Lecture notes: mutating a nanobody against a cupin domain-containing protein

The target is a cupin domain-containing protein, and the binder is a nanobody.

Target sequence: MPEPHHEAVELEKILEEARAAGDRWREFLRAGMFSAGVYRLSAGETDDQTPHAEDEIYYVLAGRAELEVEGKRRAVEPGSIAFVAKLAEHRFVDIAEDLELLVIFAPPET

Starting nanobody sequence: QVQLVESGGGLVQAGGSLRLSCAASGRTGFIGTTAWFRQAPGKEREFVAAVKWDGGTNYADSVKGRFTISRDNAKNTVFLQMNSLKPEDTAVYYCAATSNNKLPTTAEEYNYWGQGTQVTVSS

Predicted structure:
């Protein structure tokens, strides 16, 4: 039965799989009210995002960069949590170390 | 989700050139590889060329030296420059995208597809 169900996952395993596949994005959870995945950006890379319809939480698993939201920049590092409201312009800039991010979308990313 | 729209197809004489464009919208940061496939009447869809987000490329043997895939600096558009066109290049050309950066050559590895643009090469 795919839904509804209860699930526990190991984030290290999801990251290992994403690294092996070379994924920039890997979704690992899709529920009725939210979805979640891992997002990976290399140091020096340009993060080319456009505003979208979902609220987002970023949790920084690895790396160092700045998160720019509506023109304001804040440094992020492992352990940083950032909320980005729907339709806000945002992107990671000045990526100094490879980023690995947990991302939660509400509603589920489409 | 990612939407892809192709343009630039048309009718061209053998030996001529065309430039196809693939404009991406939506969650374009999820794209690791963008590719062109083509399908001639009565044939299966075949790999043409791929480019990954950091600029690496792969080409089918039948187009090497004649076609060039590239991304523009804004990263939302991928181009296929097709030179020295042959009647055998006649097909519907499809843009496709996937999240991994492995430059996959099989259609099943691509999650997002455009509607296609017709290229006809007359002799």
């Amino acid at each position: 039965m795919p839904e509804p169900h209860h699930e526990a996952v190991e984030l290290e395993k999801i990251l290992e799989e994403a690294r092996a596949a070379g994924d920039r994005w890997r979704e690992f959870l899709r529920a009725g009210m939210f979805s979640a995945g891992v997002y990976r950006l290399s140091a020096g890379e340009t993060d080319d995002q456009t505003p979208h319809a979902e609220d987002e939480i970023y949790y920084v698993l690895a790396g160092r960069a700045e998160l720019e939201v509506e023109g304001k920049r804040r440094a992020v590092e492992p352990g940083s949590i950032a909320f980005v409201a729907k339709l806000a312009e945002h992107r990671f800039v000045d990526i100094a170390e490879d980023l690995e991010l947990l991302v939660i979308f509400a509603p589920p990313e489409t | 989700q990612v939407q892809l729209v192709e343009s630039g197809g048309g009718l061209v004489q053998a030996g001529g050139s065309l430039r196809l464009s693939c404009a991406a919208s939506g969650r374009t940061g999820f794209i690791g590889t963008t590719a062109w496939f083509r399908q001639a009447p009565g044939k299966e869809r075949e790999f043409v060329a791929a480019v990954k987000w950091d600029g690496g490329t792969n080409y089918a043997d039948s187009v090497k030296g004649r076609f060039t895939i590239s991304r523009d600096n804004a990263k939302n558009t991928v181009f296929l420059q097709m030179n020295s066109l042959k009647p055998e290049d006649t097909a519907v050309y499809y843009c496709a995208a996937t999240s991994n950066n492995k430059l996959p050559t099989t259609a099943e590895e691509y999650n997002y597809w455009g509607q296609g643009t017709q290229v006809t090469v007359s002799s």

Everything below, structures and binding outcomes alike, was computed from models of the target and binder together, and nothing was measured. Residues are numbered sequentially along each chain, not by an antibody scheme.

Trial 1 took the starting design as the incumbent and carried one mutation, arginine 27 to serine, in CDR1 of the nanobody. The predicted effect was neutral, and the incumbent stayed. Arg27 had formed salt bridges with the target's Glu54, Glu56 and Glu109, hydrogen-bonded to His52, and packed on His52, Phe105 and Glu109. Ser27 is short and uncharged, and kept only faint contact with the target's Gln49 and His52. Small gains elsewhere may have made up for the loss: Ser99 now packed on the target's Trp25, and the binder's Tyr112 hydrogen-bonded to Glu109.

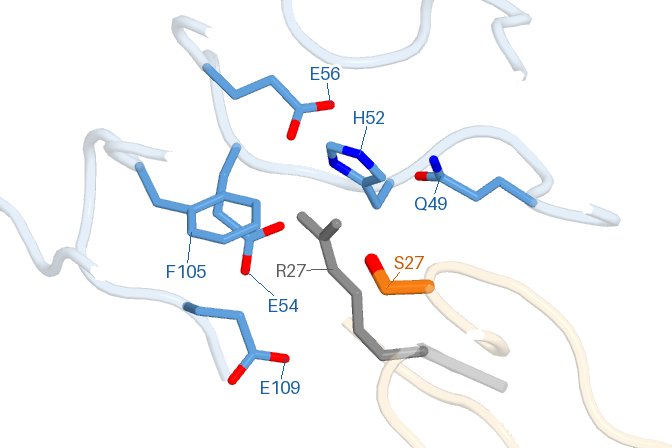
Arginine 27 to serine in the nanobody, with the target's Gln49, His52, Glu54, Glu56, Phe105 and Glu109; the old side chain is gray, the new one orange and the target's residues blue. Only one of the repeated predictions is pictured each time, with dashes for its possible hydrogen bonds; the text counts only contacts that most of the models share.

Trial 2 combined three CDR1 mutations: glycine 26 to serine, phenylalanine 30 to tyrosine and isoleucine 31 to leucine. The combination was predicted to bind far more weakly, so it was dropped. In the incumbent, the backbones of Gly26 and Ile31 hydrogen-bonded to the target's Thr50 and Arg24, while Phe30 packed on Trp25, Tyr39, Phe105 and Glu109. With all three changed, the model gave no reliable placement for any of them. The trial cannot say which mutation did the damage.

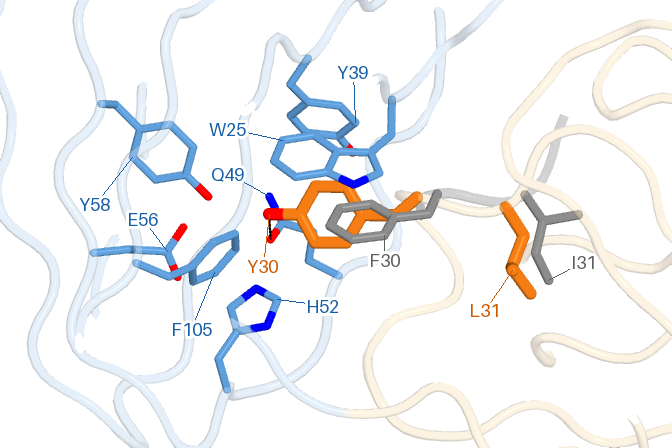
Phenylalanine 30 to tyrosine and isoleucine 31 to leucine, with the target's Trp25, Tyr39, Gln49, His52, Glu56, Tyr58 and Phe105.

In trial 3 the mutation was asparagine 101 to tyrosine, in CDR3. It was predicted to be strongly deleterious, and the incumbent was kept. Asn101 had sat against the target's Gly22, packing on it and pairing with it backbone to backbone. Tyr101 could not be placed with confidence. Tyrosine is much bulkier than asparagine, so a likely reason is that this close contact has no room for it.

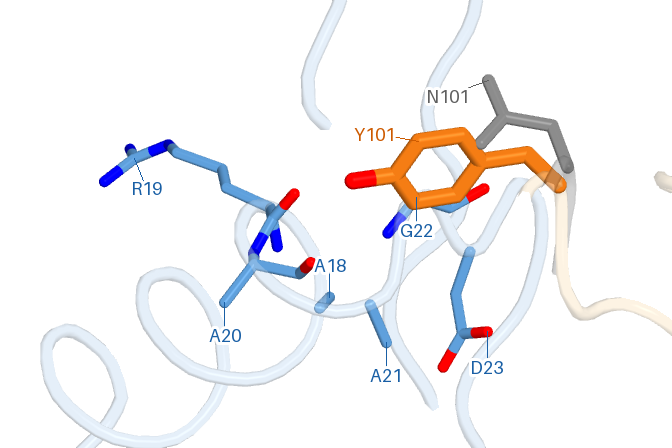
Asparagine 101 to tyrosine, laid onto the earlier design's pose, with the target's Ala18, Arg19, Ala20, Ala21, Gly22 and Asp23.

Trial 4 changed glycine 29 to aspartate in CDR1. The variant ranked lower, by a plain margin, and was not carried forward. Gly29 had offered only its backbone, hydrogen-bonded to the target's Arg24, and the model lost confidence in how residue 29 sits once it became aspartate. The target's Asp47 and Asp48 lie in this neighborhood, so repulsion between negative charges may have contributed.

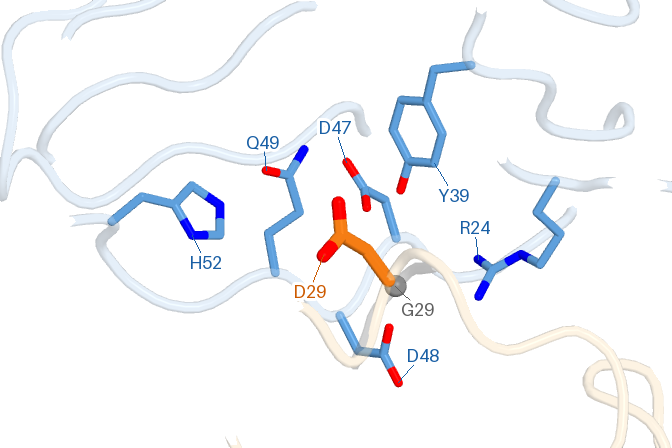
Glycine 29 to aspartate, with the target's Arg24, Tyr39, Asp47, Asp48, Gln49 and His52.

Trial 5 carried the mutation phenylalanine 30 to methionine. It ranked about level with the incumbent, which therefore stayed. Phe30 had packed on the target's Trp25, Tyr39, Phe105 and Glu109; Met30 kept Trp25 and Glu109 only. Nearby, Arg27 lost its salt bridges with Glu54 and Glu109 but gained a hydrogen bond to Gln49. Methionine is also hydrophobic, which probably helps it stand in for phenylalanine beside Trp25.

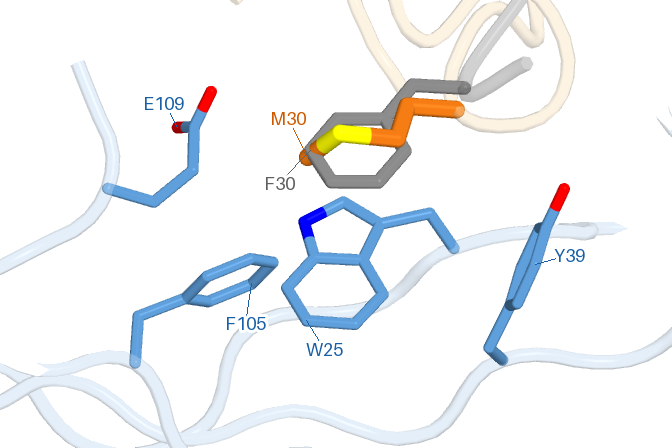
Phenylalanine 30 to methionine, with the target's Trp25, Tyr39, Phe105 and Glu109.

Trial 6 returned to position 27 with arginine to lysine. This mutation was predicted to improve binding, and the lysine variant became the new incumbent. Lys27 kept the packing on the target's His52, Phe105 and Glu109 and the salt bridges with Glu54 and Glu109. It gave up the salt bridge with Glu56 and the hydrogen bond to His52, and its side chain gained a hydrogen bond to the backbone of Thr110. Both residues are positively charged, so charge alone does not separate them; the new bond to Thr110 may be part of the difference.

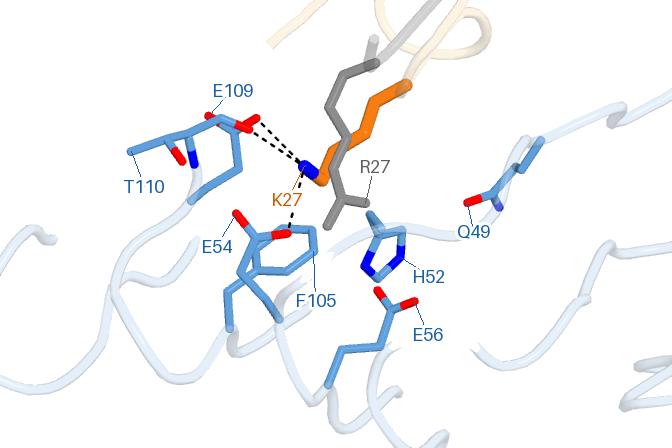
Arginine 27 to lysine, with the target's Gln49, His52, Glu54, Glu56, Phe105, Glu109 and Thr110.

Trial 7 made three mutations to that incumbent: lysine 27 back to arginine, glycine 29 to phenylalanine and phenylalanine 30 to serine. Together they were predicted to impair binding severely, and Lys27, Gly29 and Phe30 were retained. Before the change, Lys27 bridged the target's Glu54 and Glu109, the backbone of Gly29 bonded to Arg24, and Phe30 packed on Trp25, Phe105 and Glu109. None of the three replacements had a trustworthy position in the model. Serine is too small and polar to replace Phe30's hydrophobic packing, which may have mattered, but the trial does not isolate it.

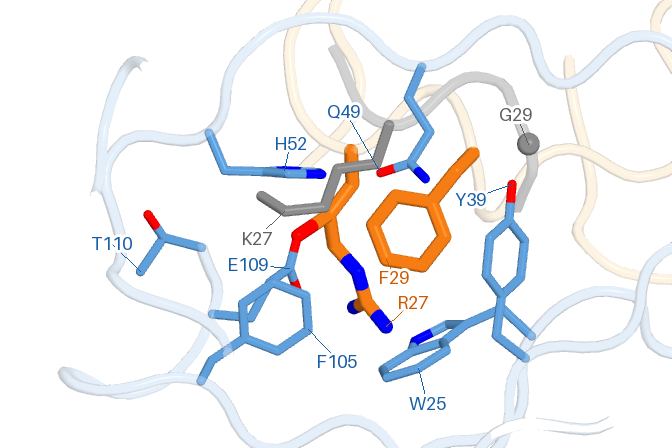
Lysine 27 to arginine and glycine 29 to phenylalanine, with the target's Trp25, Tyr39, Gln49, His52, Phe105, Glu109 and Thr110.

Trial 8 tested glycine 32 to aspartate, near the end of CDR1. The predicted effect was strongly negative, and the incumbent held. Gly32 had only grazed the target's Arg24, and Asp32 had no dependable pose. An aspartate near an arginine would normally look favorable, so the contacts do not explain this result.

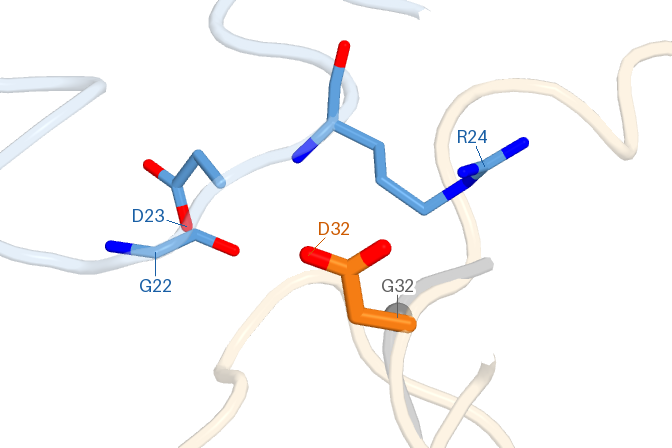
Glycine 32 to aspartate, laid onto the earlier design's pose, with the target's Gly22, Asp23 and Arg24.

Trial 9 replaced lysine 27 with phenylalanine. The variant was predicted to bind far more weakly, and Lys27 stayed. Lysine had been packing on the target's His52, Phe105 and Glu109 while bridging Glu54 and Glu109 and bonding to the backbone of Thr110. Phenylalanine has neither charge nor a polar group, so it cannot form those bridges or that hydrogen bond. This probably contributed, though the model did not place Phe27 confidently.

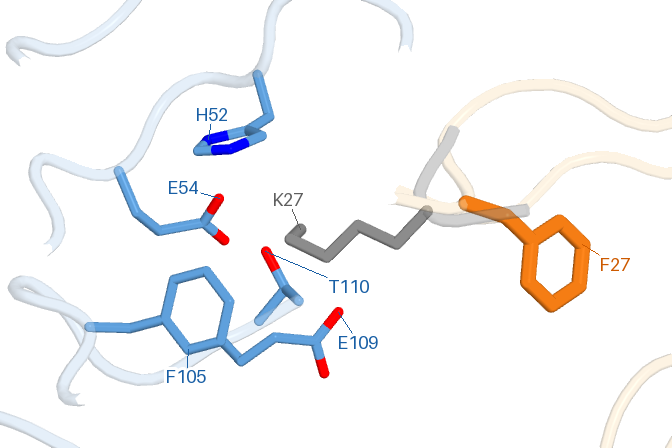
Lysine 27 to phenylalanine, laid onto the earlier design's pose, with the target's His52, Glu54, Phe105, Glu109 and Thr110.

Trial 10 moved to CDR3 with asparagine 100 to serine. It was predicted to be beneficial, and Ser100 was carried forward in a new incumbent. Asn100 had made only slight contact with the target's Ala21, Gly22 and Asp23. The side chain of Ser100 hydrogen-bonded to the backbone of Ala21, and its own backbone hydrogen-bonded to Asp23. A small polar residue appears to suit this spot, and the two new bonds plausibly account for the gain.

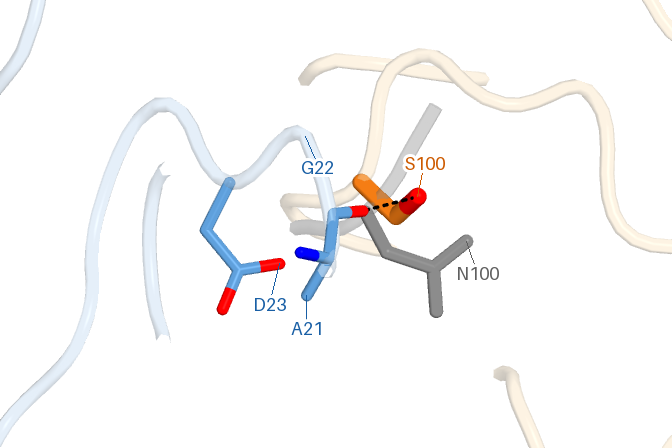
Asparagine 100 to serine, with the target's Ala21, Gly22 and Asp23.

The mutation in trial 11 was glycine 29 to histidine. Its predicted effect was neutral, so Gly29 remained in the incumbent. His29 kept the backbone hydrogen bond to the target's Arg24, and its side chain added packing on Tyr39 and Gln49 and a hydrogen bond to Gln49. Against that, Thr28 lost its bond to the backbone of Asp48, and Trp53 no longer packed on Ser42. These losses may have offset the gains.

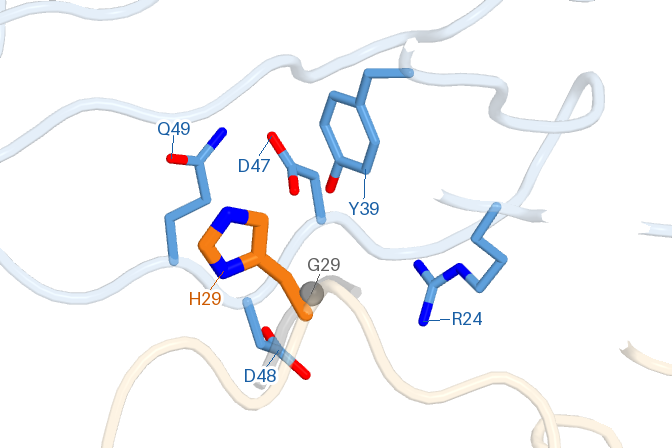
Glycine 29 to histidine, with the target's Arg24, Tyr39, Asp47, Asp48 and Gln49.

Trial 12 combined glycine 26 to aspartate, phenylalanine 30 to tyrosine and glycine 32 to alanine. The set ranked far lower and was discarded. Asp26 had no lasting contact with the target, where Gly26 had used its backbone to bond to Thr50. Tyr30 packed on Trp25 alone, without the Phe105 and Glu109 contacts of Phe30, while Ala32 packed on Arg24. Lys27, though unmutated, lost its salt bridge with Glu54 and its packing on His52 and Phe105. That loss may explain part of the drop, but no single mutation can be blamed.

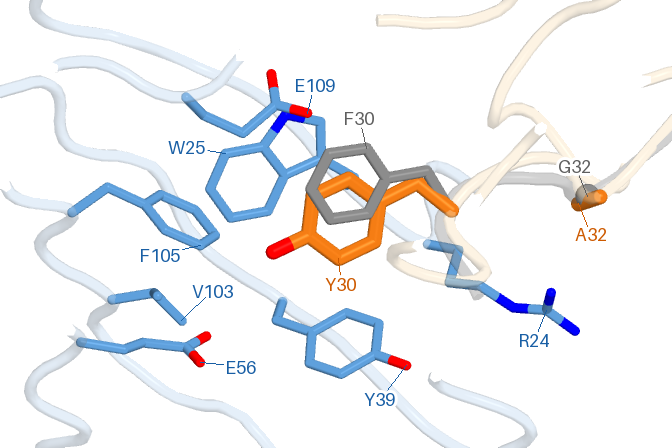
Phenylalanine 30 to tyrosine and glycine 32 to alanine, with the target's Arg24, Trp25, Tyr39, Glu56, Val103, Phe105 and Glu109.

Trial 13 brought back glycine 29 to histidine, now joined by two CDR2 mutations, tryptophan 53 to arginine and asparagine 58 to glutamate. The trio was predicted to bind more tightly and became the new incumbent. His29 made the same contacts as when tested alone. Trp53 had packed on the target's Ser42 and Glu45; Arg53 instead formed a salt bridge with Asp48 and packed on Arg24, despite the like charge there. Residue 58 had no steady target contact before or after. The new salt bridge is a reasonable candidate for the gain, but Arg53 and Glu58 were never tested apart.

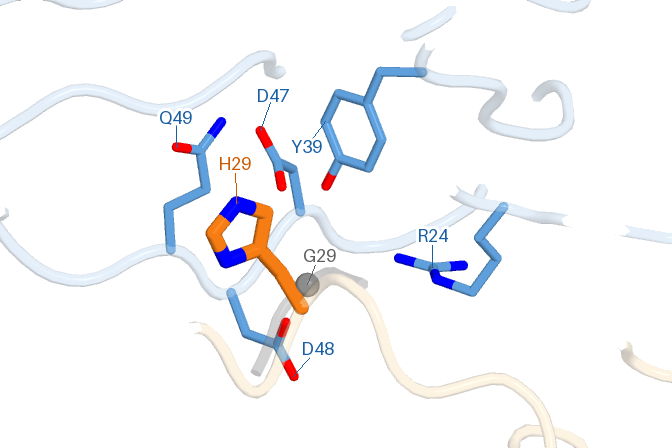
Glycine 29 to histidine, with the target's Arg24, Tyr39, Asp47, Asp48 and Gln49.

Trial 14 changed histidine 29 to serine. It ranked about equal to the incumbent, and His29 was kept. Ser29 held the backbone bond to the target's Arg24, hydrogen-bonded to Tyr39, and packed on Asp48 and Gln49. It lost histidine's packing on Tyr39 and its bond to Gln49. Both side chains are polar and found polar partners, which fits the even result.

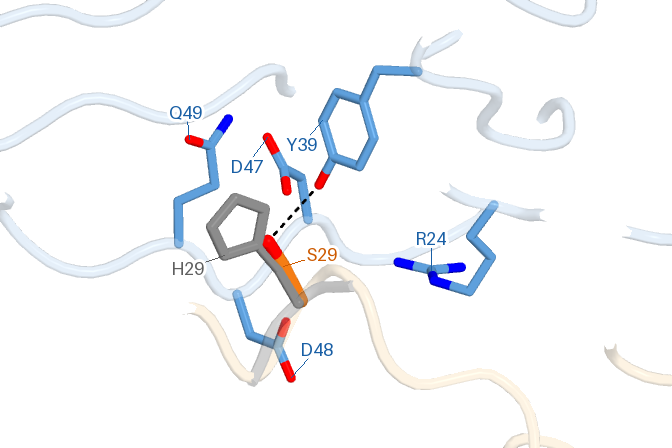
Histidine 29 to serine, with the target's Arg24, Tyr39, Asp47, Asp48 and Gln49.

Trial 15 made the CDR3 mutation lysine 102 to histidine. No real change was predicted, and Lys102 remained. Lysine had packed on the target's Ala21 and Gly22. Histidine did the same and added a side-chain hydrogen bond to the backbone of Ala21. The contacts do not show why this extra bond brought no predicted gain.

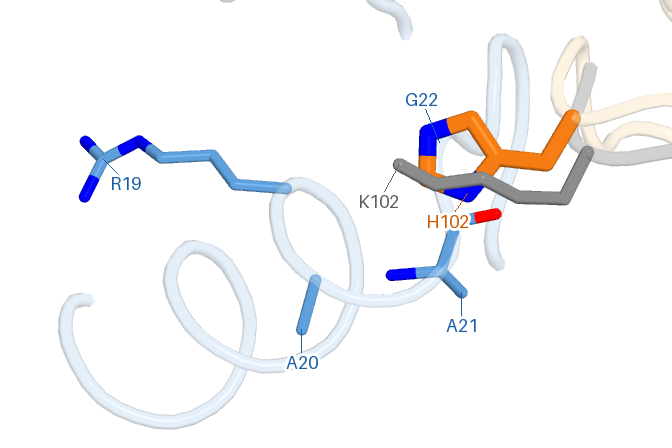
Lysine 102 to histidine, with the target's Arg19, Ala20, Ala21 and Gly22.

In trial 16, lysine 27 became tyrosine. This was predicted to be strongly deleterious, and Lys27 was kept. Tyr27 was well placed in the model: it packed on the target's His52, Glu54, Phe105 and Glu109 and hydrogen-bonded to Glu54. It could not replace lysine's salt bridges with Glu54 and Glu109, and the bond to the backbone of Thr110 was gone. Losing the positive charge probably hurt, but so large a drop is not fully explained by the contacts.

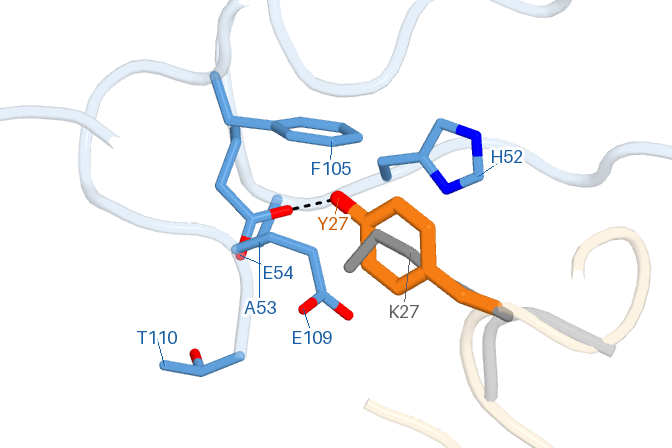
Lysine 27 to tyrosine, with the target's His52, Ala53, Glu54, Phe105, Glu109 and Thr110.

Trial 17 tested serine 99 to threonine in CDR3. The predicted effect was neutral, and the incumbent stood. Both residues paired backbone to backbone with the target's Arg24, bonded through the side chain to the backbone of Trp25, and packed on Trp25. Thr99 added a hydrogen bond to Asp23, but the neighboring Ser100 lost its own backbone bond to Asp23. Threonine keeps serine's hydroxyl, which probably lets it fill the same role.

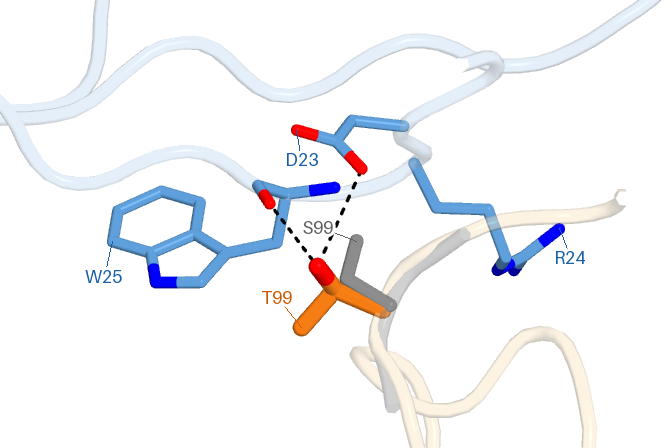
Serine 99 to threonine, with the target's Asp23, Arg24 and Trp25.

The best design overall was therefore the incumbent from trial 13. It differs from the start by lysine 27, histidine 29, arginine 53, glutamate 58 and serine 100, and it is predicted to bind far more tightly than the starting design.

Final nanobody sequence: QVQLVESGGGLVQAGGSLRLSCAASGKTHFIGTTAWFRQAPGKEREFVAAVKRDGGTEYADSVKGRFTISRDNAKNTVFLQMNSLKPEDTAVYYCAATSSNKLPTTAEEYNYWGQGTQVTVSS

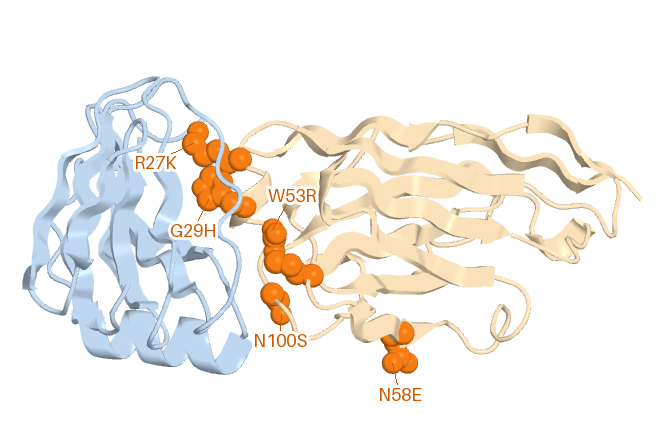
The whole final complex, with the target pale blue, the nanobody pale orange and the side chains that differ from the start shown as orange spheres.

Taken together, the predictions favor a binder that meets the acidic part of this target with a positive charge. At position 27, lysine facing Glu54 and Glu109 was the best choice tried. Arginine ranked lower when compared directly, and serine matched arginine in the starting design. Phenylalanine and tyrosine ranked far below lysine and are best avoided. At position 53, arginine near Asp48 looks promising, but its benefit was seen only alongside His29 and Glu58.

Position 30 calls for a hydrophobic side chain against Trp25. Phenylalanine served throughout and methionine was predicted to be equivalent. Tyrosine and serine appeared only in combinations that failed, so they are suspect rather than excluded. Position 29 accepts glycine, histidine or serine about equally, while aspartate, close to the target's own acids, was predicted to impair binding. Phenylalanine there was tested only in a failed combination.

In CDR3, the predictions favor small or modest polar residues that reach the backbone of the stretch from Ala21 to Trp25. Serine was preferred to asparagine at position 100, serine and threonine were interchangeable at 99, and asparagine at 101 should not give way to bulky tyrosine. Position 102 tolerated lysine or histidine. Glycine is the safer choice at position 32, where aspartate was strongly unfavorable for reasons the contacts do not reveal. It is also the cautious choice at position 26, where changes were tried only in failed combinations.